The target was a DUF4019 domain-containing protein from Xanthomonadaceae.

Target sequence: MKCFLLTMAIGLLSTTALAQAPVQAQRPAPAAQQAAARDVDPNTLANTALQLLQAIDRDQAGALWDASSNVTKRSAKREDFVAYVGRTRKPLGTAGSRSWIGVRREVVGNGAPLPPGLYASIEFSSQFQGKRAAKELISLRQDEDGLWRFSGYVIQ

Starting minibinder sequence: MIILNLDGFTEEEREMVEEFMQDMQAFFEERIEENGDESEEDKESAARFVLWMLFLMILYLRWRKRRQ

Predicted starting complex, target first:
Amino acid sequence: MKCFLLTMAIGLLSTTALAQAPVQAQRPAPAAQQAAARDVDPNTLANTALQLLQAIDRDQAGALWDASSNVTKRSAKREDFVAYVGRTRKPLGTAGSRSWIGVRREVVGNGAPLPPGLYASIEFSSQFQGKRAAKELISLRQDEDGLWRFSGYVIQ
Amino acid sequence: MIILNLDGFTEEEREMVEEFMQDMQAFFEERIEENGDESEEDKESAARFVLWMLFLMILYLRWRKRRQ
Repeated sequence: MKCFLLTMAIGLLSTTALAQAPVQAQRPAPAAQQAAARDVDPNTLANTALQLLQAIDRDQAGALWDASSNVTKRSAKREDFVAYVGRTRKPLGTAGSRSWIGVRREVVGNGAPLPPGLYASIEFSSQFQGKRAAKELISLRQDEDGLWRFSGYVIQ
Repeated sequence: MIILNLDGFTEEEREMVEEFMQDMQAFFEERIEENGDESEEDKESAARFVLWMLFLMILYLRWRKRRQ
């Protein structure tokens, strides 16, 4: 039997999961993922994404990678990720305002170049020192343990 | 190196993907200069990184297109 790592956050929500089976039981995973995605408040996702952007602002991309989804860890070496974020974000200087533009949830199926699962994309319109504007996108993935974790950052 | 399927993208969207790929190439060329010879494992890691970022870009473009 394959066991997923369960966290304290699952413990907080496990009363709904326990109604179906013990925490270690198996696999309502697709239905549970869809139910959890349906129930997650877009404001909660946007606030999570804003906190991740603030970590990037503080030059903490390494810590962000350490806490990231398994998708991020399989896809990028820690030092390459830190260097890329630094290359793309640090020249813009101090962040000013950020306004989230939208939140989108998407189920990625088989055949994509990334693992199947439930993804959320949160887009911001962001202002930086010198009145430069950019679009920032945070991707989150609900990992197999039910937790939403960082799975990507794009700035345009 | 990476085969892109851009069917269904507008000219503007294709230009964004091309500019992104040029930036990824420049980034990894800089990393190779910093680190010296590139092993086979390093090449595989760079390819995974590029695919990961490309997939995120494609999701973003599809989402942006459907938002309006």

All structures and binding effects here were computed, not measured, and could be mistaken.

The first mutant changed the binder's A to L at position 46 and M to N at position 53, both in helix 2. A46 had no stable contact, while M53 lay against target Y84. Under these substitutions, the predicted interface became stronger. L46 reached target D80, and N53 only grazed target Y84, Y153 and V154. Leucine may have filled space that alanine left empty, though neither change was tested alone. This mutant became the incumbent, the best design so far.

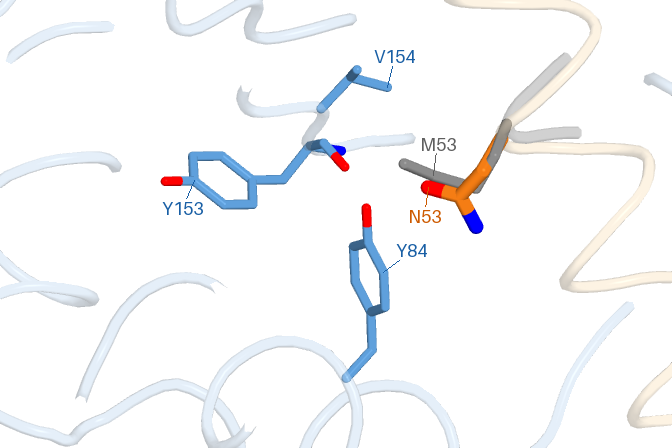
M to N at position 53 near target Y84, Y153 and V154, with the old binder overlaid on the new pose, the old side chain gray, the new one orange and target residues blue. The close-ups each come from a single predicted structure, whose polar contacts are dashed; the text goes by what most predictions agree on, which may be fewer bonds.

Next came L to N at position 4, E to S at position 44 and F to Q at position 49. Only F49 had steady contacts, with target A76, D80, F81 and Y84. The mutant was flagged as probably looser than the incumbent. The binder shifted, and Q49 kept only A76 and F81. Losing a ring beside the target's aromatics was a plausible cause.

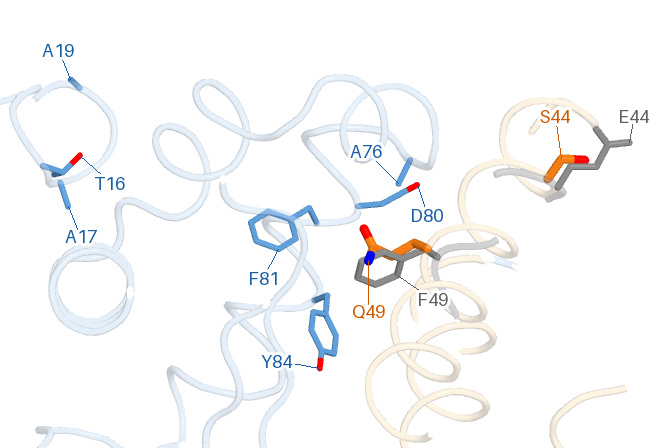
F to Q at position 49 and E to S at position 44, with target residues including A76, F81 and Y84.

W to I at position 52 replaced a ring that touched target T72, S75, L114, P115 and S151 and hydrogen-bonded to the S151 backbone. The predicted binding verdict was an improvement, and I52 was carried forward. It touched just target P113 and L114. A compact aliphatic group may have suited this nonpolar loop better, though the contacts alone did not explain the gain.

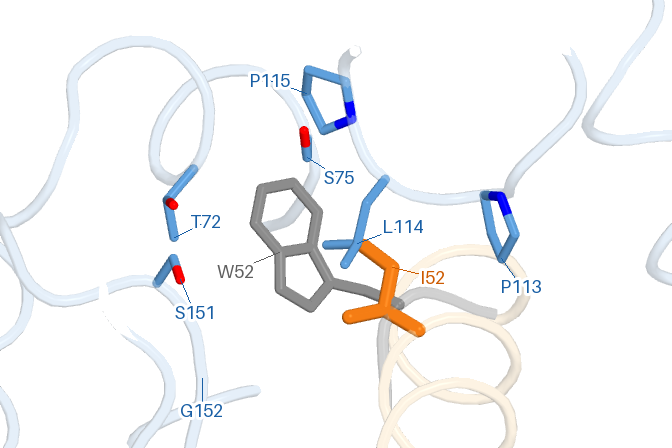
W to I at position 52, with target S75, P113, L114 and S151.

L to Y at position 6 and E to D at position 44 altered residues that only brushed target K2 and L12, respectively. Placed in the incumbent, they shifted predicted binding unfavorably. Neither new residue held a contact, and binder L56 lost target S139, but the cause was unclear.

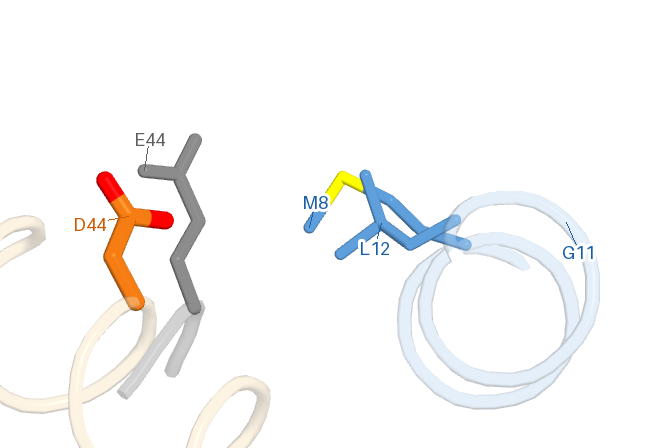
E to D at position 44, with target M8, G11 and L12.

R to Y at position 48 removed an arginine that rested on target S75 and hydrogen-bonded to its backbone. With this substitution, the modelled interface weakened. Y48 bonded to the backbone of target P113 instead, apparently a poor exchange for the flexible arginine's hold on S75.

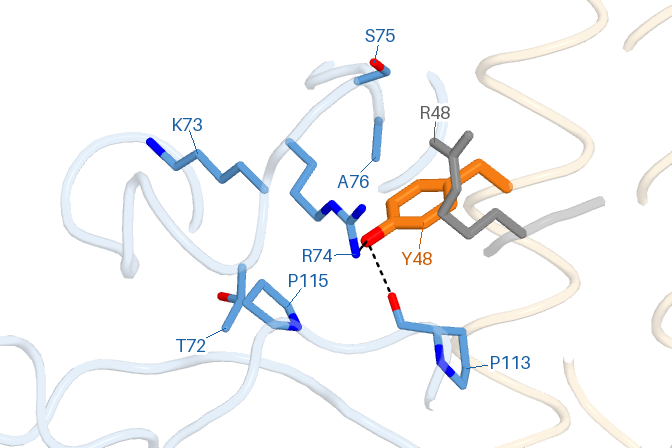
R to Y at position 48, with target S75 and P113.

Y to R at position 60 replaced a tyrosine that hydrogen-bonded to target E123 and lay against it and L137. The mutant was probably indistinguishable from the incumbent, which stayed. In a shifted pose, R60 formed a salt bridge with target E123 and a hydrogen bond with Q156. Binder R67 lost its own bridge to E123, perhaps cancelling the gain.

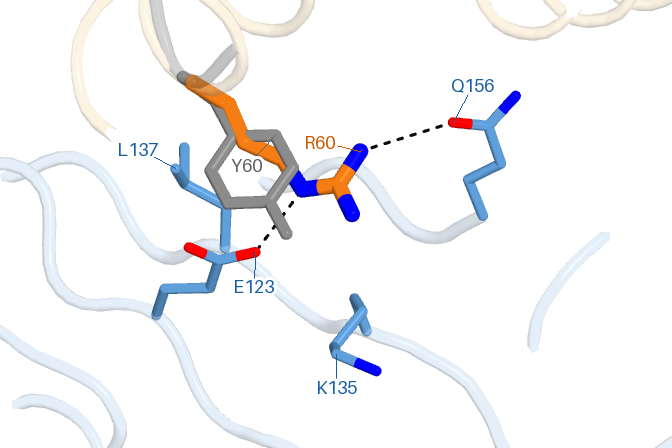
Y to R at position 60, with target E123, K135, L137 and Q156.

The next mutant combined F to S at position 20, L to K at position 59 and R to E at position 66. F20 had touched target V154, L59 had touched E106, and R66 had sat near the like-charged R104. Predicted binding improved, making this the incumbent. K59 bridged to target E106 and E66 to R104. S20 made no stable contact, but binder M57 took up V154 as the pose moved. Matching charges probably helped, though no substitution was isolated.

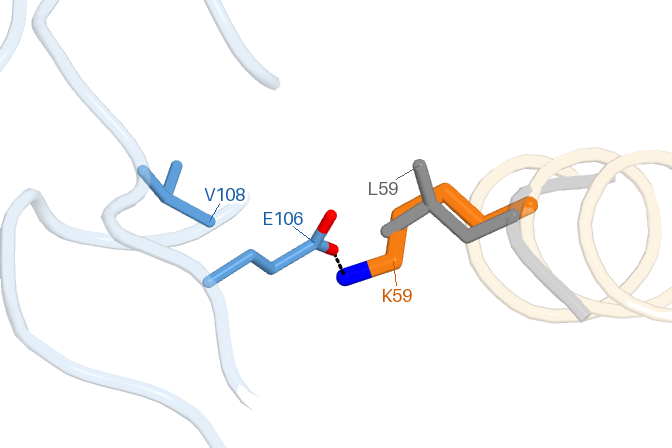
L to K at position 59, with target E106 and V108.

E to I at position 30 and R to L at position 67 replaced the salt-bridge partners of target R87 and E123. Together they moved computed binding unfavorably. I30 lay against R87, while L67 lost contact. As the binder shifted, its E34 gained a bridge to R87 and its D23 lost one. Nonpolar side chains seemed poor partners for these charges.

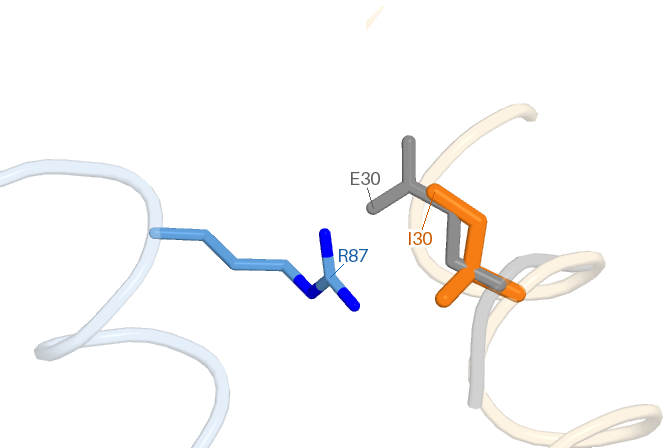
E to I at position 30, with target R87.

F to T at position 55 was paired with Y to R at position 60. F55 had covered target A112, P113 and L114, and Y60 had engaged E123, K135 and L137. The predicted interface became neither stronger nor weaker, so the incumbent stood. In the altered pose, T55 only skimmed P113, while R60 bridged to E123 and bonded to Q156. Either the ring was dispensable or new contacts offset its loss.

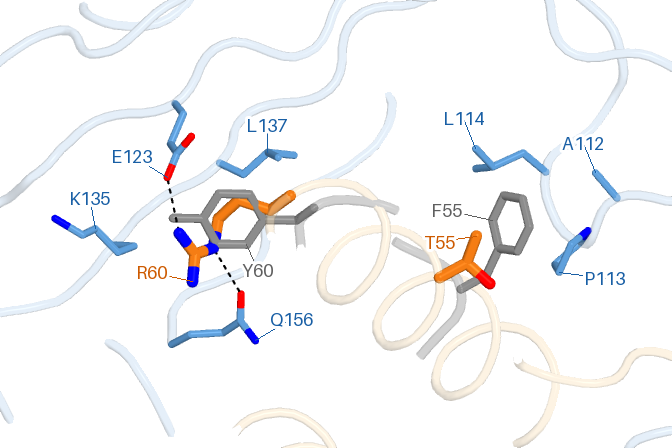
Y to R at position 60 and F to T at position 55, with target P113, L114, E123 and Q156.

Y to R at position 60 was then tried alone, replacing the same contacts with target E123, K135 and L137. It probably bound no differently from the incumbent and was not kept. R60 again paired with E123 and Q156, while binder W63 lost E123. This suggested that the site accepted either long hydrogen-bond donor, and that threonine at 55 had cost little.

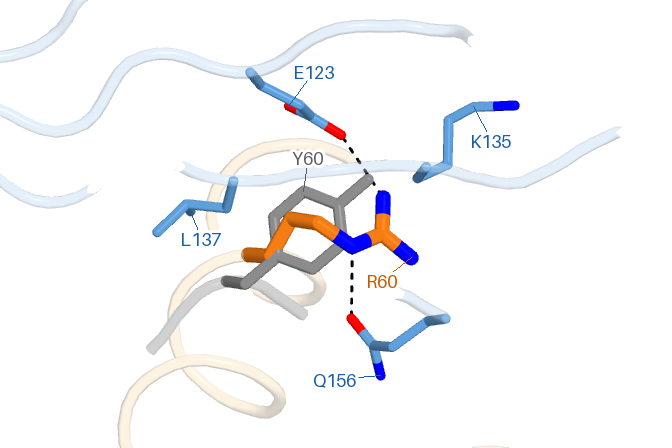
Y to R at position 60, with target E123, K135, L137 and Q156.

D to E at position 42 and F to A at position 49 changed the salt-bridge partner of target K77 and the ring against A76, F81 and Y84. Predicted binding worsened greatly. The complex could not be modelled reliably, so the new contacts were unknown. Since both mutants lacking F49 fared worse, its ring was the likelier loss, although neither isolated it.

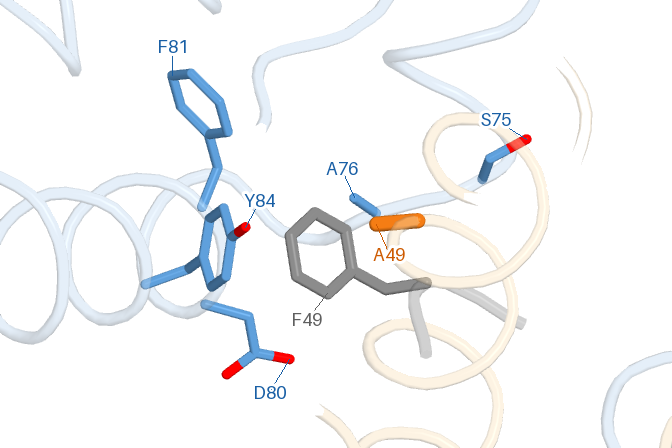
F to A at position 49, with target A76, F81 and Y84.

L to F at position 51 and L to F at position 56 enlarged residues touching target P113 and V154, respectively. In the incumbent, they shifted predicted binding unfavorably. F51 kept P113, while F56 left V154 for target L114, Y119, S139, S151 and G152. The added bulk may have pushed the helix into a poorer position despite the wider contact.

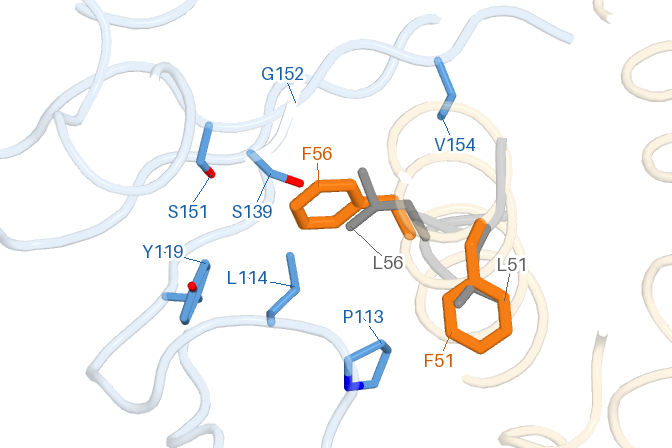
L to F at positions 56 and 51, with target P113, L114, Y119 and V154.

L to I at position 56 reshaped the side chain on target V154. Under this substitution, the modelled interface was about as strong as before, and leucine stayed. The pose moved, but I56 kept V154 and added target L114, suggesting that similar size and hydrophobicity sufficed.

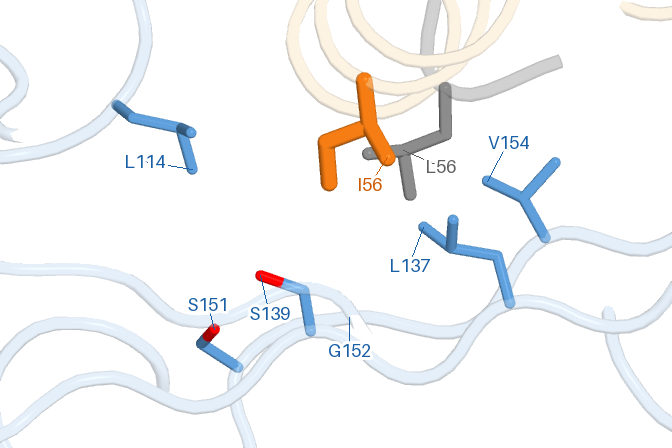
L to I at position 56, with target L114 and V154.

E to D at position 30 and R to N at position 31 shortened neighbors in helix 1. E30 had bridged to target R87, while R31 had bridged to D80 and touched A83. This mutant was flagged as probably looser than the incumbent. D30 kept its bridge, but N31 scarcely reached D80 or A83, and binder D23 lost R87. The missing charge pairs were a likely cost.

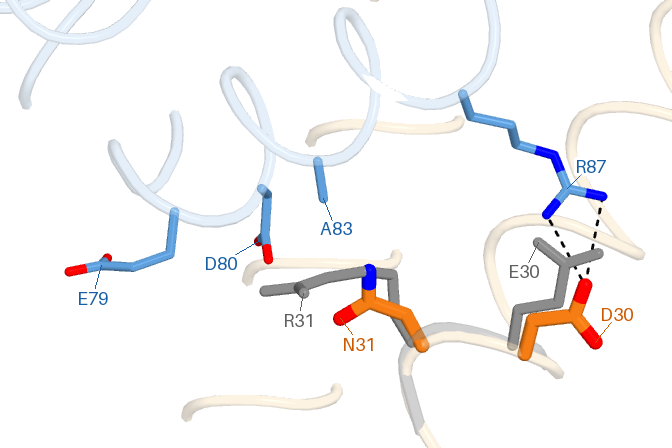
R to N at position 31 and E to D at position 30, with target D80, A83 and R87.

A to G at position 26 removed a methyl group that just grazed target R87. Predicted binding held steady, and the incumbent remained. The pose shifted, but G26 was similarly marginal, so the methyl probably contributed little.

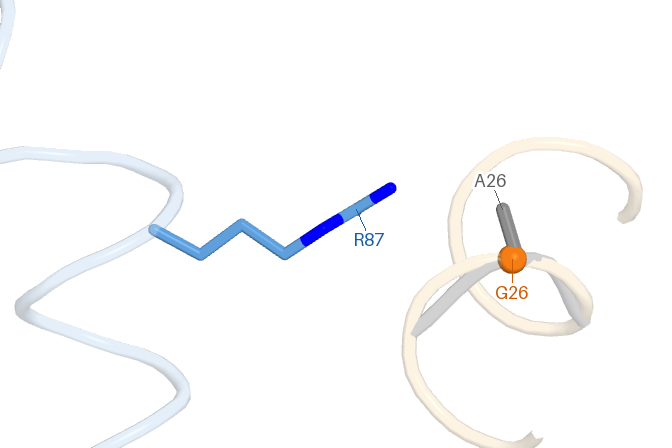
A to G at position 26, with target R87.

R to P at position 31 and L to I at position 56 changed residues contacting target D80 and A83, and V154, respectively. The pair shifted predicted binding very unfavorably, and no dependable pose emerged. Because I56 alone had been neutral, suspicion fell on proline, which removed the charge facing D80 and could have disrupted helix 1.

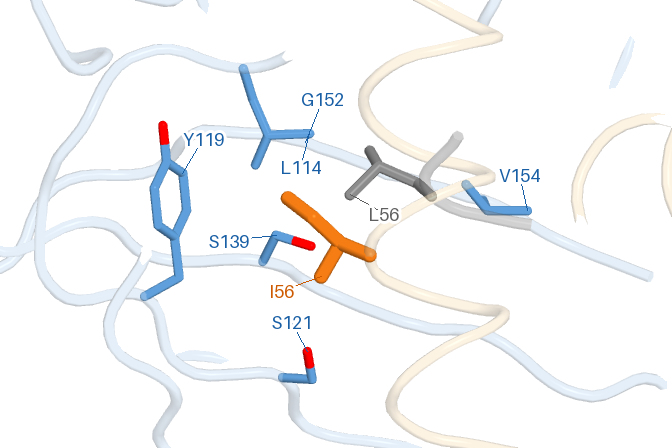
L to I at position 56, with target L114, S139 and V154.

E to L at position 30 and L to I at position 46 altered the salt bridge to target R87 and the packing against D80. Under these substitutions, the predicted interface weakened. The binder shifted, L30 lost contact, I46 hardly reached D80, and binder M57 left target V154. Lost charge, shorter reach or both could have been responsible.

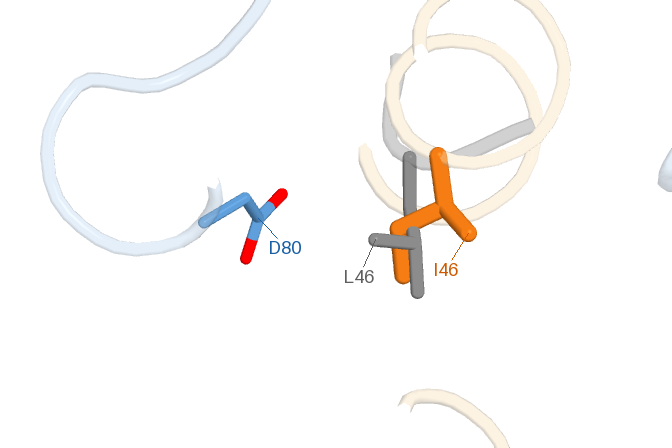
L to I at position 46 near target D80, with the old binder overlaid on the new pose.

The best design overall carried S20, L46, I52, N53, K59 and E66. It was predicted to bind far better than the start, with a confidently modelled interface.

Final sequence: MIILNLDGFTEEEREMVEESMQDMQAFFEERIEENGDESEEDKESLARFVLINLFLMIKYLRWRKERQ

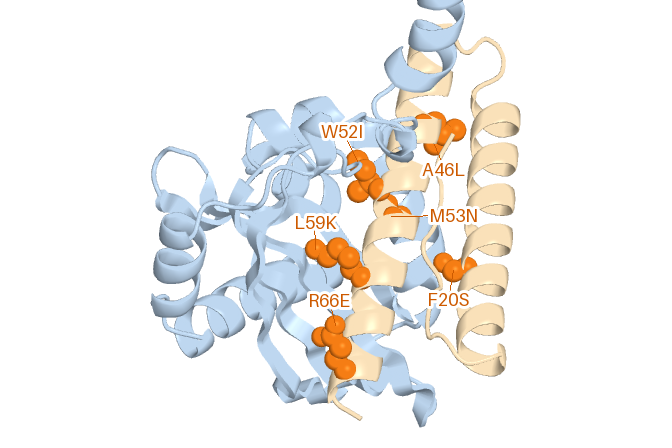
The final complex, with the target pale blue, the binder pale orange and side chains differing from the start as orange spheres.

For this target, the predictions favored a nonpolar center with matched charges around it. The center wanted an aromatic at binder position 49 against target F81 and Y84, isoleucine rather than tryptophan at 52 against P113 and L114, and leucine or isoleucine at 56 against V154. Binder L46, F27 and W63 added packing, though the latter two were never varied.

The favored charge pairs joined binder D23 and E30 to target R87, R31 to D80, D42 to K77, K59 to E106, E66 to R104 and R67 to E123. Arginine was preferred over tyrosine at 48, either served at 60, and positions 26 and 55 appeared tolerant. The predictions argued against shrinking F49, adding bulk at 51 and 56 together, replacing salt bridges with nonpolar residues and placing proline at 31, although these warnings all came from combined substitutions.